# A minibinder on a fungal thioesterase domain, substitution by substitution

The surface we looked at lay on a fungal thioesterase domain-containing protein. It consisted of an exposed strand, a largely hydrophobic helix face beside it, and a few loop residues at the margins. A 64-residue minibinder covered it, chiefly with one strand and one helix. All structures and binding effects here were computed, not measured.

The target sequence: MPRLVFLVQNRLGSVHGGLLATVVDMGGSLALASKGLFATGVSTDINISYISGAKQNEIISVDARCDKLGKTLAFTSVEMTCNGKLVALGRHNKFVAQAYSHPENEIGKK

The starting binder: SNLIITVKWGKQTVVLEFEEDPDGGVIMKVRRLGDDRILIERKVPLDPESISEAAISAIRELSQ

This is the structural model for those sequences.
């Protein structure tokens, strides 16, 4: 159950929905990259629940996990917190069937 | 906006900064934590998928 935690800070403005969507997309993709899948197929689902905002310069901790890595589909979850409070929850699912043979990927890890 | 993403990847910590490009899109500048040298600089379209691909590609490049 690989888990990746990273930090996000917007120094020039508030943390808005477009930024949160980018973080969910990146979080899911990084969770799969941590398993060696750097190049994957298309996203099948990106869902974001916006819980609260974060202000300029606040540091958001992003916890991304690969919940399941199947032969055809991968399922990832992204949790964003700021100062111990929930900011957003995301889900990012992707096609991975062709990714196991992609030359940029490490050897498949199932 | 200056968007800053800090990722611990293996034994290194990578810092990705995204600045709006006046000509459209964003400019991604990548360095290691504690080091001011820009190791990768790349123009990237302003959409979540393109930004995600660029970040992952940079992290892979620096991890080799």
């Amino acid at each position: 159950m690989p888990r990746l935690v990273f930090l996000v800070q917007n120094r020039l403005g508030s943390v808005h929905g477009g930024l949160l969507a980018t973080v969910v997309d990146m979080g899911g993709s990084l969770a799969l990259a941590s398993k060696g899948l750097f190049a994957t197929g298309v996203s099948t689902d990106i869902n974001i629940s916006y819980i609260s905002g974060a202000k300029q310069n606040e540091i958001i901790s992003v916890d991304a996990r690969c919940d399941k890595l199947g032969k055809t589909l991968a399922f990832t979850s992204v949790e964003m917190t700021c100062n111990g409070k929930l900011v957003a929850l995301g889900r990012h699912n992707k096609f991975v069937a062709q990714a196991y043979s992609h030359p940029e990927n490490e050897i498949g890890k199932k | 906006s200056n968007l800053i993403i800090t990722v611990k990847w293996g034994k290194q910590t990578v810092v990705l900064e995204f600045e709006e490009d006046p000509d459209g899109g964003v400019i991604m500048k990548v360095r290691r934590l504690g080091d001011d040298r820009i190791l990768i600089e790349r123009k990237v379209p302003l959409d979540p998928e393109s930004i995600s691909e660029a970040a992952i590609s940079a992290i892979r490049e620096l991890s080799q």

At the outset, the binder's first strand paired with the target's through backbone hydrogen bonds to L7, Q9 and R11. The binder's helix lay across target T22, D25, M26, S29 and L30, reaching F38. Each candidate was made from the best design so far, the parent, and compared with it.

## I to T at position 5, I to L at position 51

The model suggested that these substitutions left affinity lower than the parent's. Binder I5 had rested on target F6 and M26, and I51 on target T22, but the candidate could not be placed reliably. Threonine may have brought a hydroxyl into too oily a spot, although the leucine could also have contributed.

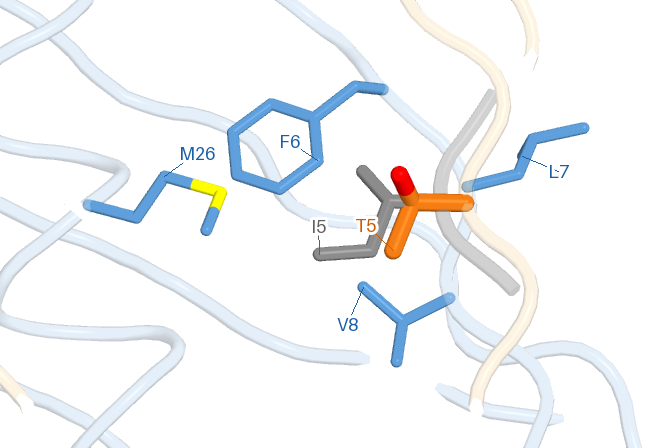
I to T at position 5, overlaid on the parent's pose near target F6, V8 and M26, with the old side chain gray, the new one orange and target residues blue. These views use one predicted model apiece and draw its polar contacts as dashes; the text follows the consensus of the predictions, so the two can differ.

## I to R at positions 56 and 59

With these two arginines, the predicted hold on the target was looser. In the binder's helix, I56 had covered target S29, L30 and F38, while I59 grazed L30. No dependable pose emerged, plausibly because long, charged side chains suited this nonpolar patch poorly.

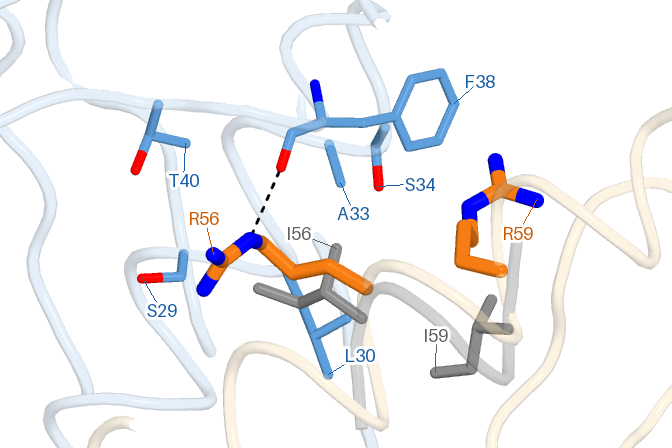
I to R at positions 56 and 59, near target S29, L30 and F38.

## I to S at position 5, R to Q at position 60

This candidate was predicted to be strongly affinity-lowering, and its placement was uncertain. Serine stripped away most of the side chain facing target F6 and M26. Binder R60 had lain against target F38, hydrogen-bonded to the backbone of E104 and formed a salt bridge with E106, which neutral glutamine could not do. Either loss could have mattered.

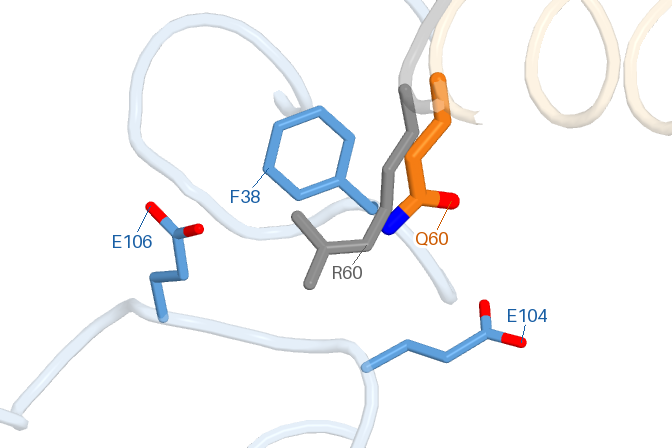
R to Q at position 60, near target F38, E104 and E106.

## L to M at position 3, K to R at position 43

This pair outperformed the parent in the prediction and was carried forward. On the binder's first strand, M3 kept leucine's contact with target L19 and added V8, perhaps because its flexible chain reached further between strand and helix. Elsewhere, binder N2 gained a backbone hydrogen bond to target N10, and W9 reached target L30. Position 43 had no lasting target contact either way, though an indirect contribution remained possible.

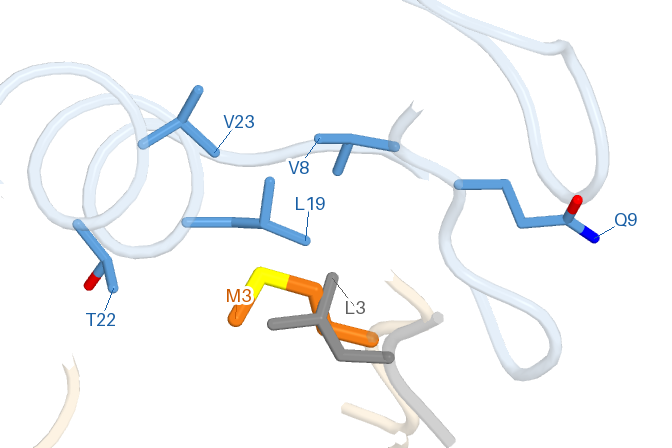
L to M at position 3, near target V8, L19 and T22.

## W to L at position 9, E to D at position 17

The model put affinity far lower after these substitutions. Binder W9 had spread across target L4, L30, A33, S34 and F38, whereas leucine held none of them steadily. On the second strand, binder E17 had formed a salt bridge with target R11, which aspartate lost. Both replacements were probably too short for the job.

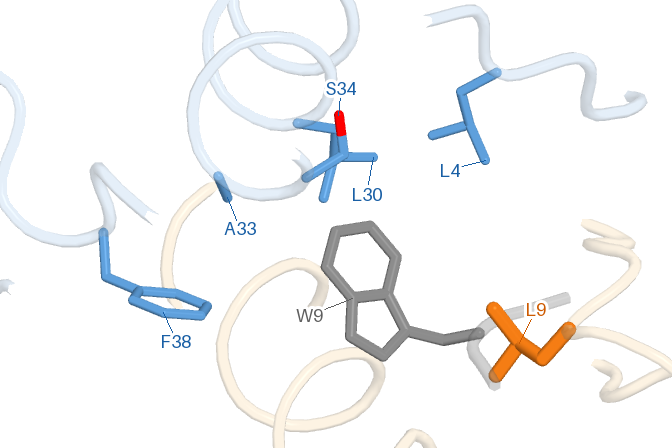
W to L at position 9, near target L4, A33, S34 and F38.

## S to H at position 1, N to E at position 2

Here the computed grip loosened. At the binder's tip, S1 had hydrogen-bonded to target H16, while histidine only brushed R11. Binder E2 still paired with the backbone of target R11 and touched L12, but lacked asparagine's bond to N10. Those lost hydrogen bonds may have outweighed a new contact between binder I5 and target V8.

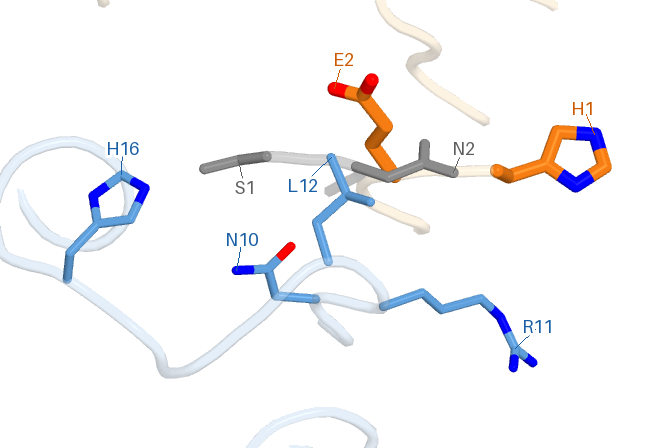
S to H at position 1 and N to E at position 2, near target N10, R11, L12 and H16.

## S to T at position 1, I to V at position 59

These conservative substitutions were predicted to lower affinity. Binder T1 kept a hydroxyl yet lost the bond to target H16, merely skimming N10 and L12. The shorter V59 gave up a light touch on target L30, and binder N2 lost its bond to target N10. Small peripheral losses apparently added up.

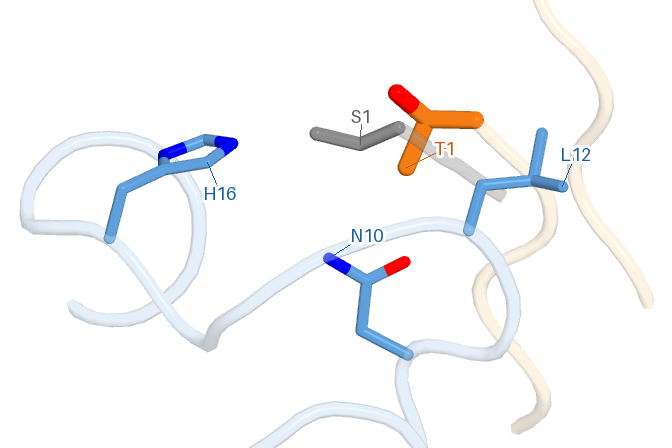
S to T at position 1, near target N10, L12 and H16.

## V to I at position 7, M to Q at position 28

In the model, this candidate beat the parent and replaced it. Binder V7 had touched target F6, and isoleucine, one carbon larger, reached L4 as well, while binder P48 slipped off target D25. Fuller hydrophobic packing was a plausible explanation. Position 28, on the third strand, stayed clear of the target, but its effect was not tested separately.

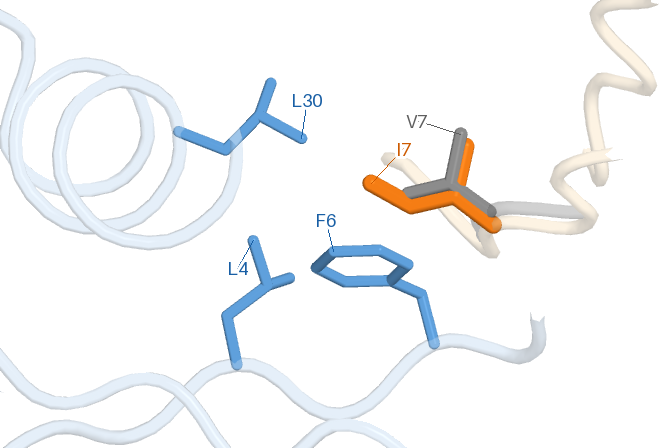
V to I at position 7, near target L4, F6 and L30.

## I to V at position 7, V to P at position 14

Modelled affinity fell far below the parent's. Returning to valine cost the contact with target L4, and binder N2 lost its bond to target N10. Position 14 had no stable target contact, but proline lacks a backbone NH and may have disturbed the binder's second strand. Since earlier parents had carried V7, I suspected the proline of deepening the drop.

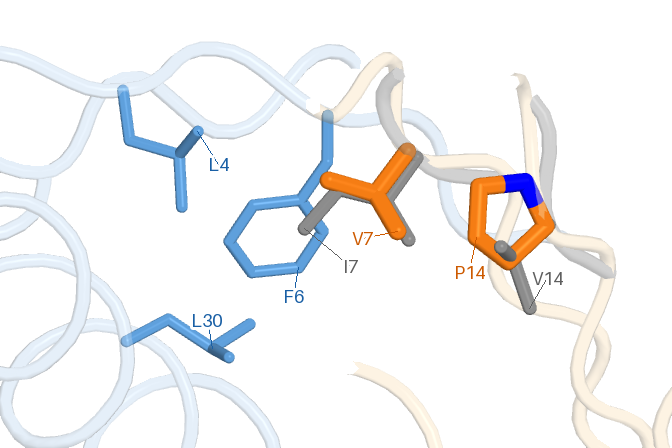
I to V at position 7, near target L4, F6 and L30.

## S to Y at position 52, R to I at position 60

The predicted hold became much looser with this pair. Binder S52 had nestled against target D25 and M26, hydrogen-bonding to D25 and to the M26 backbone. Tyrosine scarcely met M26, and binder I60 lost arginine's contact with target F38. Binder M3 and W9 also shed contacts, suggesting that the bulky ring had shifted the fit more widely.

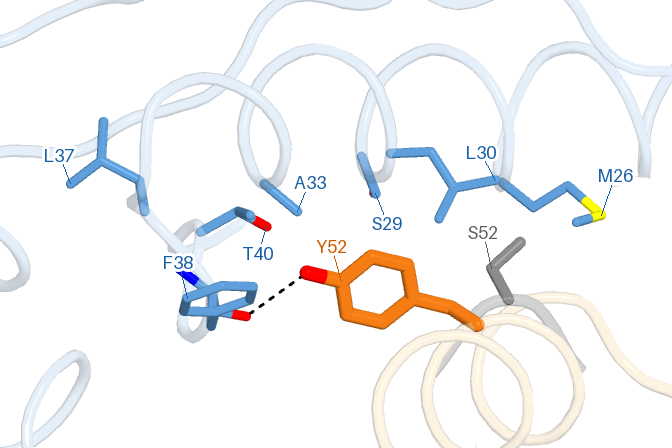
S to Y at position 52, near target M26, S29, L30 and F38.

## I to V at position 4, I to Q at position 5

This candidate came out as strongly affinity-lowering in the prediction, without a trustworthy pose. Binder I4 had paired with the backbone of target Q9 and leaned on R11. Valine could in principle keep that pairing, so the likelier cause was polar glutamine facing target F6 and M26.

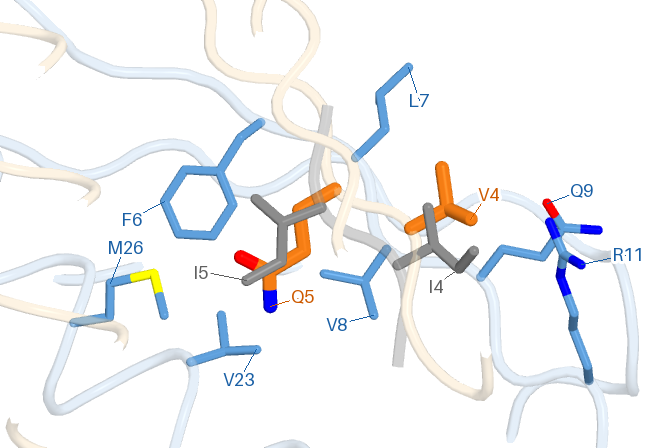
I to V at position 4 and I to Q at position 5, near target F6, Q9, R11 and M26.

## I to H at position 4, S to Y at position 52

These substitutions underperformed the parent by a wide predicted margin. Histidine replaced a good strand former beside target Q9 and R11, while tyrosine again displaced the serine bonded to target D25 and M26. With no convincing pose, crowding at position 52 remained only an inference.

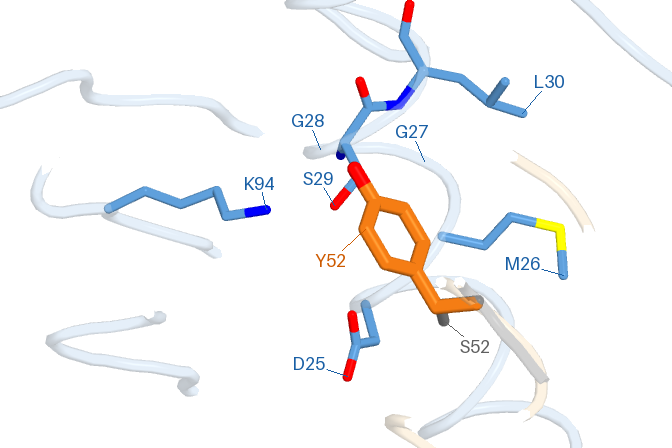
S to Y at position 52, overlaid on the parent's pose near target D25, M26 and S29.

## E to K at position 49, I to L at position 56

The model suggested lower affinity for this pair. Binder E49 had hardly touched target D25, whereas lysine made a salt bridge with it and a hydrogen bond to target S43. However, binder L56 kept only S29, losing target L30 and F38, and binder N2 and I4 lost contacts too. Leucine's different branching may have cost more than the charge pair supplied.

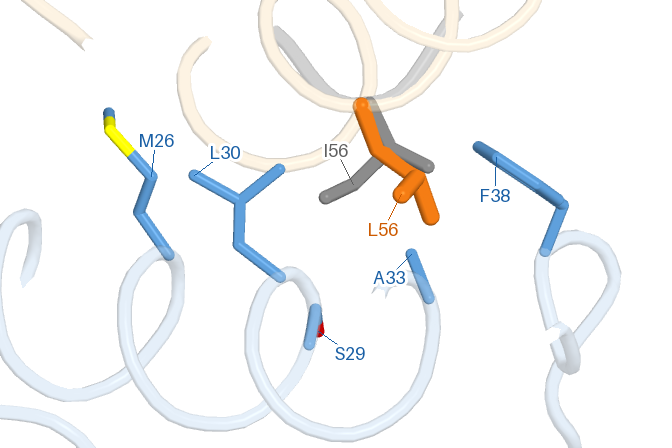
I to L at position 56, near target S29, L30 and F38.

## N to Q at position 2, S to W at position 52

The computed hold was far looser here. Binder Q2 retained only its backbone pairing with target R11. Binder W52 lay against target V8, T22, V23 and M26 but made neither of serine's hydrogen bonds, and binder M3 moved from target V8 toward N10 and L12. The large ring seemed to rearrange the interface.

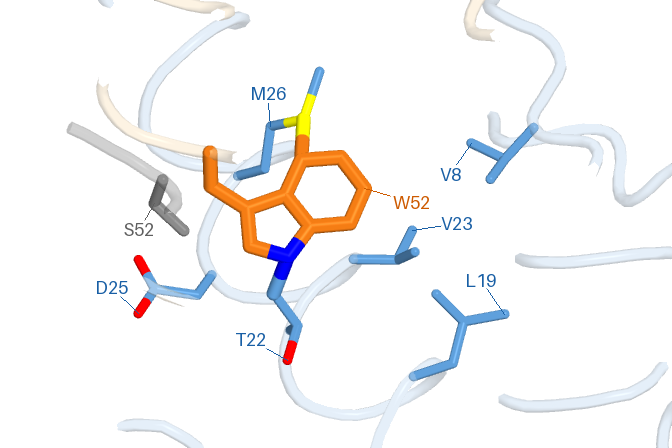
S to W at position 52, near target V8, T22, V23 and M26.

## I to T at position 7, I to V at position 56

This pair was predicted to weaken binding. Binder T7 kept target F6 but lost L4, as valine had. Binder V56 still met target S29, L30 and F38, so the contacts showed no clear penalty there. A smaller, more polar side chain at position 7 was the more visible liability.

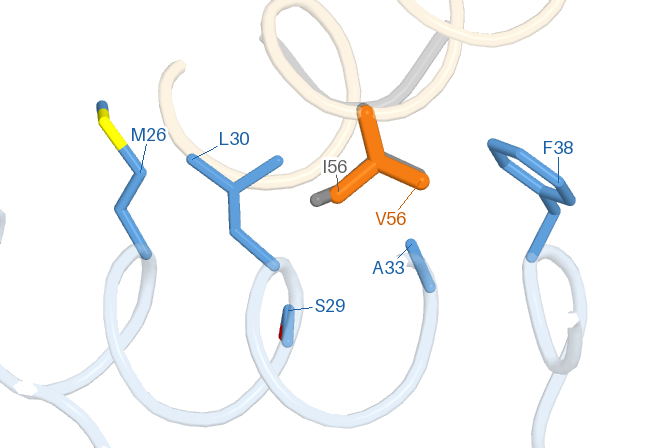
I to V at position 56, near target S29, L30 and F38.

## K to L at position 8, S to Q at position 52

The candidate trailed far behind the parent in the prediction. Binder position 8 only skirted target L4 before, and L4 and V5 afterward. Binder Q52 kept the bond to the target's M26 backbone but lost the one to D25, while binder contacts with target N10, L19 and T22 dropped out. Even glutamine appeared too long for serine's place.

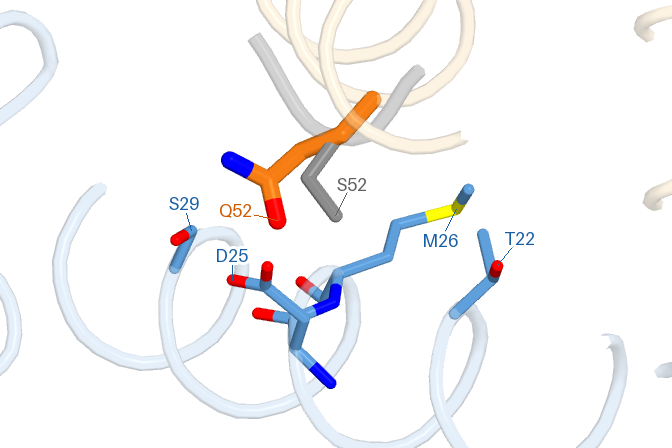
S to Q at position 52, near target T22, D25 and M26.

## W to F at position 9, P to T at position 48

Predicted affinity went down with these substitutions. Binder F9 retained target L4, A33, S34 and F38 but missed L30, so the smaller ring seemed a partial stand-in. Binder T48 added target D25 to proline's contact with T22, while binder N2 lost its bond to target N10.

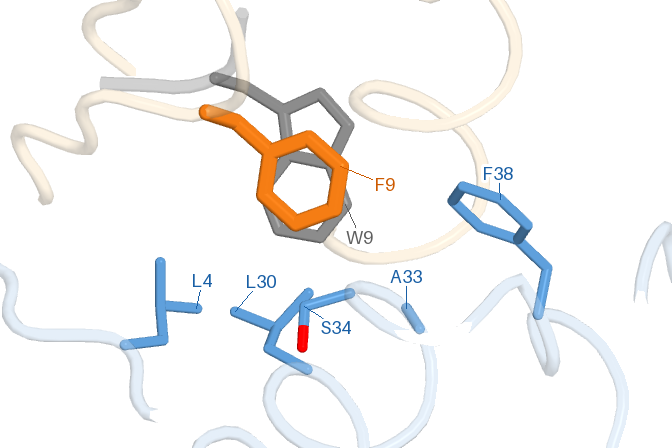
W to F at position 9, near target L4, L30, A33 and F38.

## I to V at position 5, I to K at position 51

The modelled hold tightened, and both substitutions were kept. Binder V5 stayed on target F6 but released M26, which binder F18 now touched. Binder K51 kept isoleucine's contact with target T22. Binder M3 also reached T22 and E19 formed a salt bridge with target R11, although binder W9 lost target F38 and I56 lost L30. The gain may have come from this resettling, and neither substitution could be credited alone.

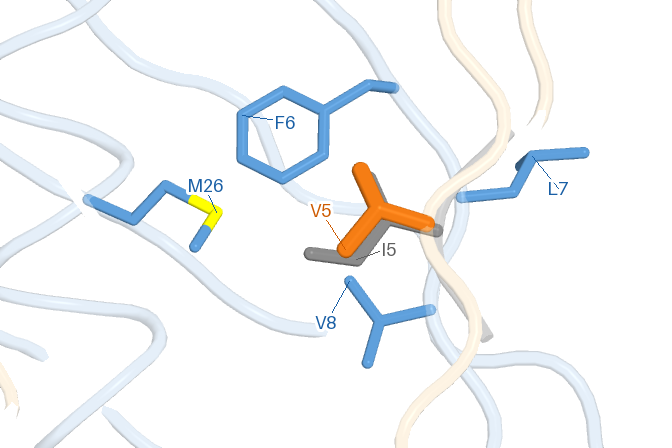
I to V at position 5, near target F6, V8 and M26.

## What this target wanted from a binder

That last candidate was the best overall, with a confidently modelled interface and predicted binding far better than the start's. It carried binder M3, V5, I7, Q28, R43 and K51.

The final binder: SNMIVTIKWGKQTVVLEFEEDPDGGVIQKVRRLGDDRILIERRVPLDPESKSEAAISAIRELSQ

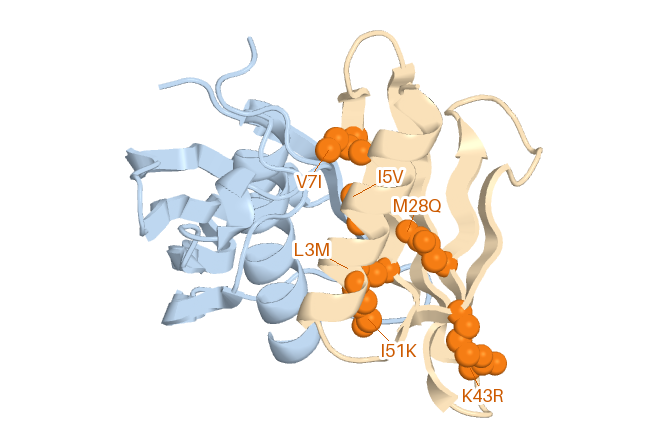
The final complex, with the target pale blue, the binder pale orange and side chains differing from the start as orange spheres.

Substitutions always came in pairs, so each preference was an inference. The predictions favored a first strand paired with the target's edge through binder positions 2, 4 and 6, and lined with hydrophobic side chains. That meant methionine at 3 for target V8 and L19, a branched nonpolar residue at 5 for F6, isoleucine at 7 for L4 and F6, and tryptophan at 9 for L4, A33 and S34. Serine at 1 and asparagine at 2 were favored at the tip, with glutamates at 17 and 19 facing target R11.

On the binder's helix, the predictions favored small, hydrogen-bonding serine at 52 against target D25 and M26, isoleucine at 56 by S29 and F38, and arginine at 60 by F38 and E104. They argued against polar residues at 5, smaller ones at 7 or 9, proline at 14, arginines at 56 and 59 and, most consistently, anything larger than serine at 52.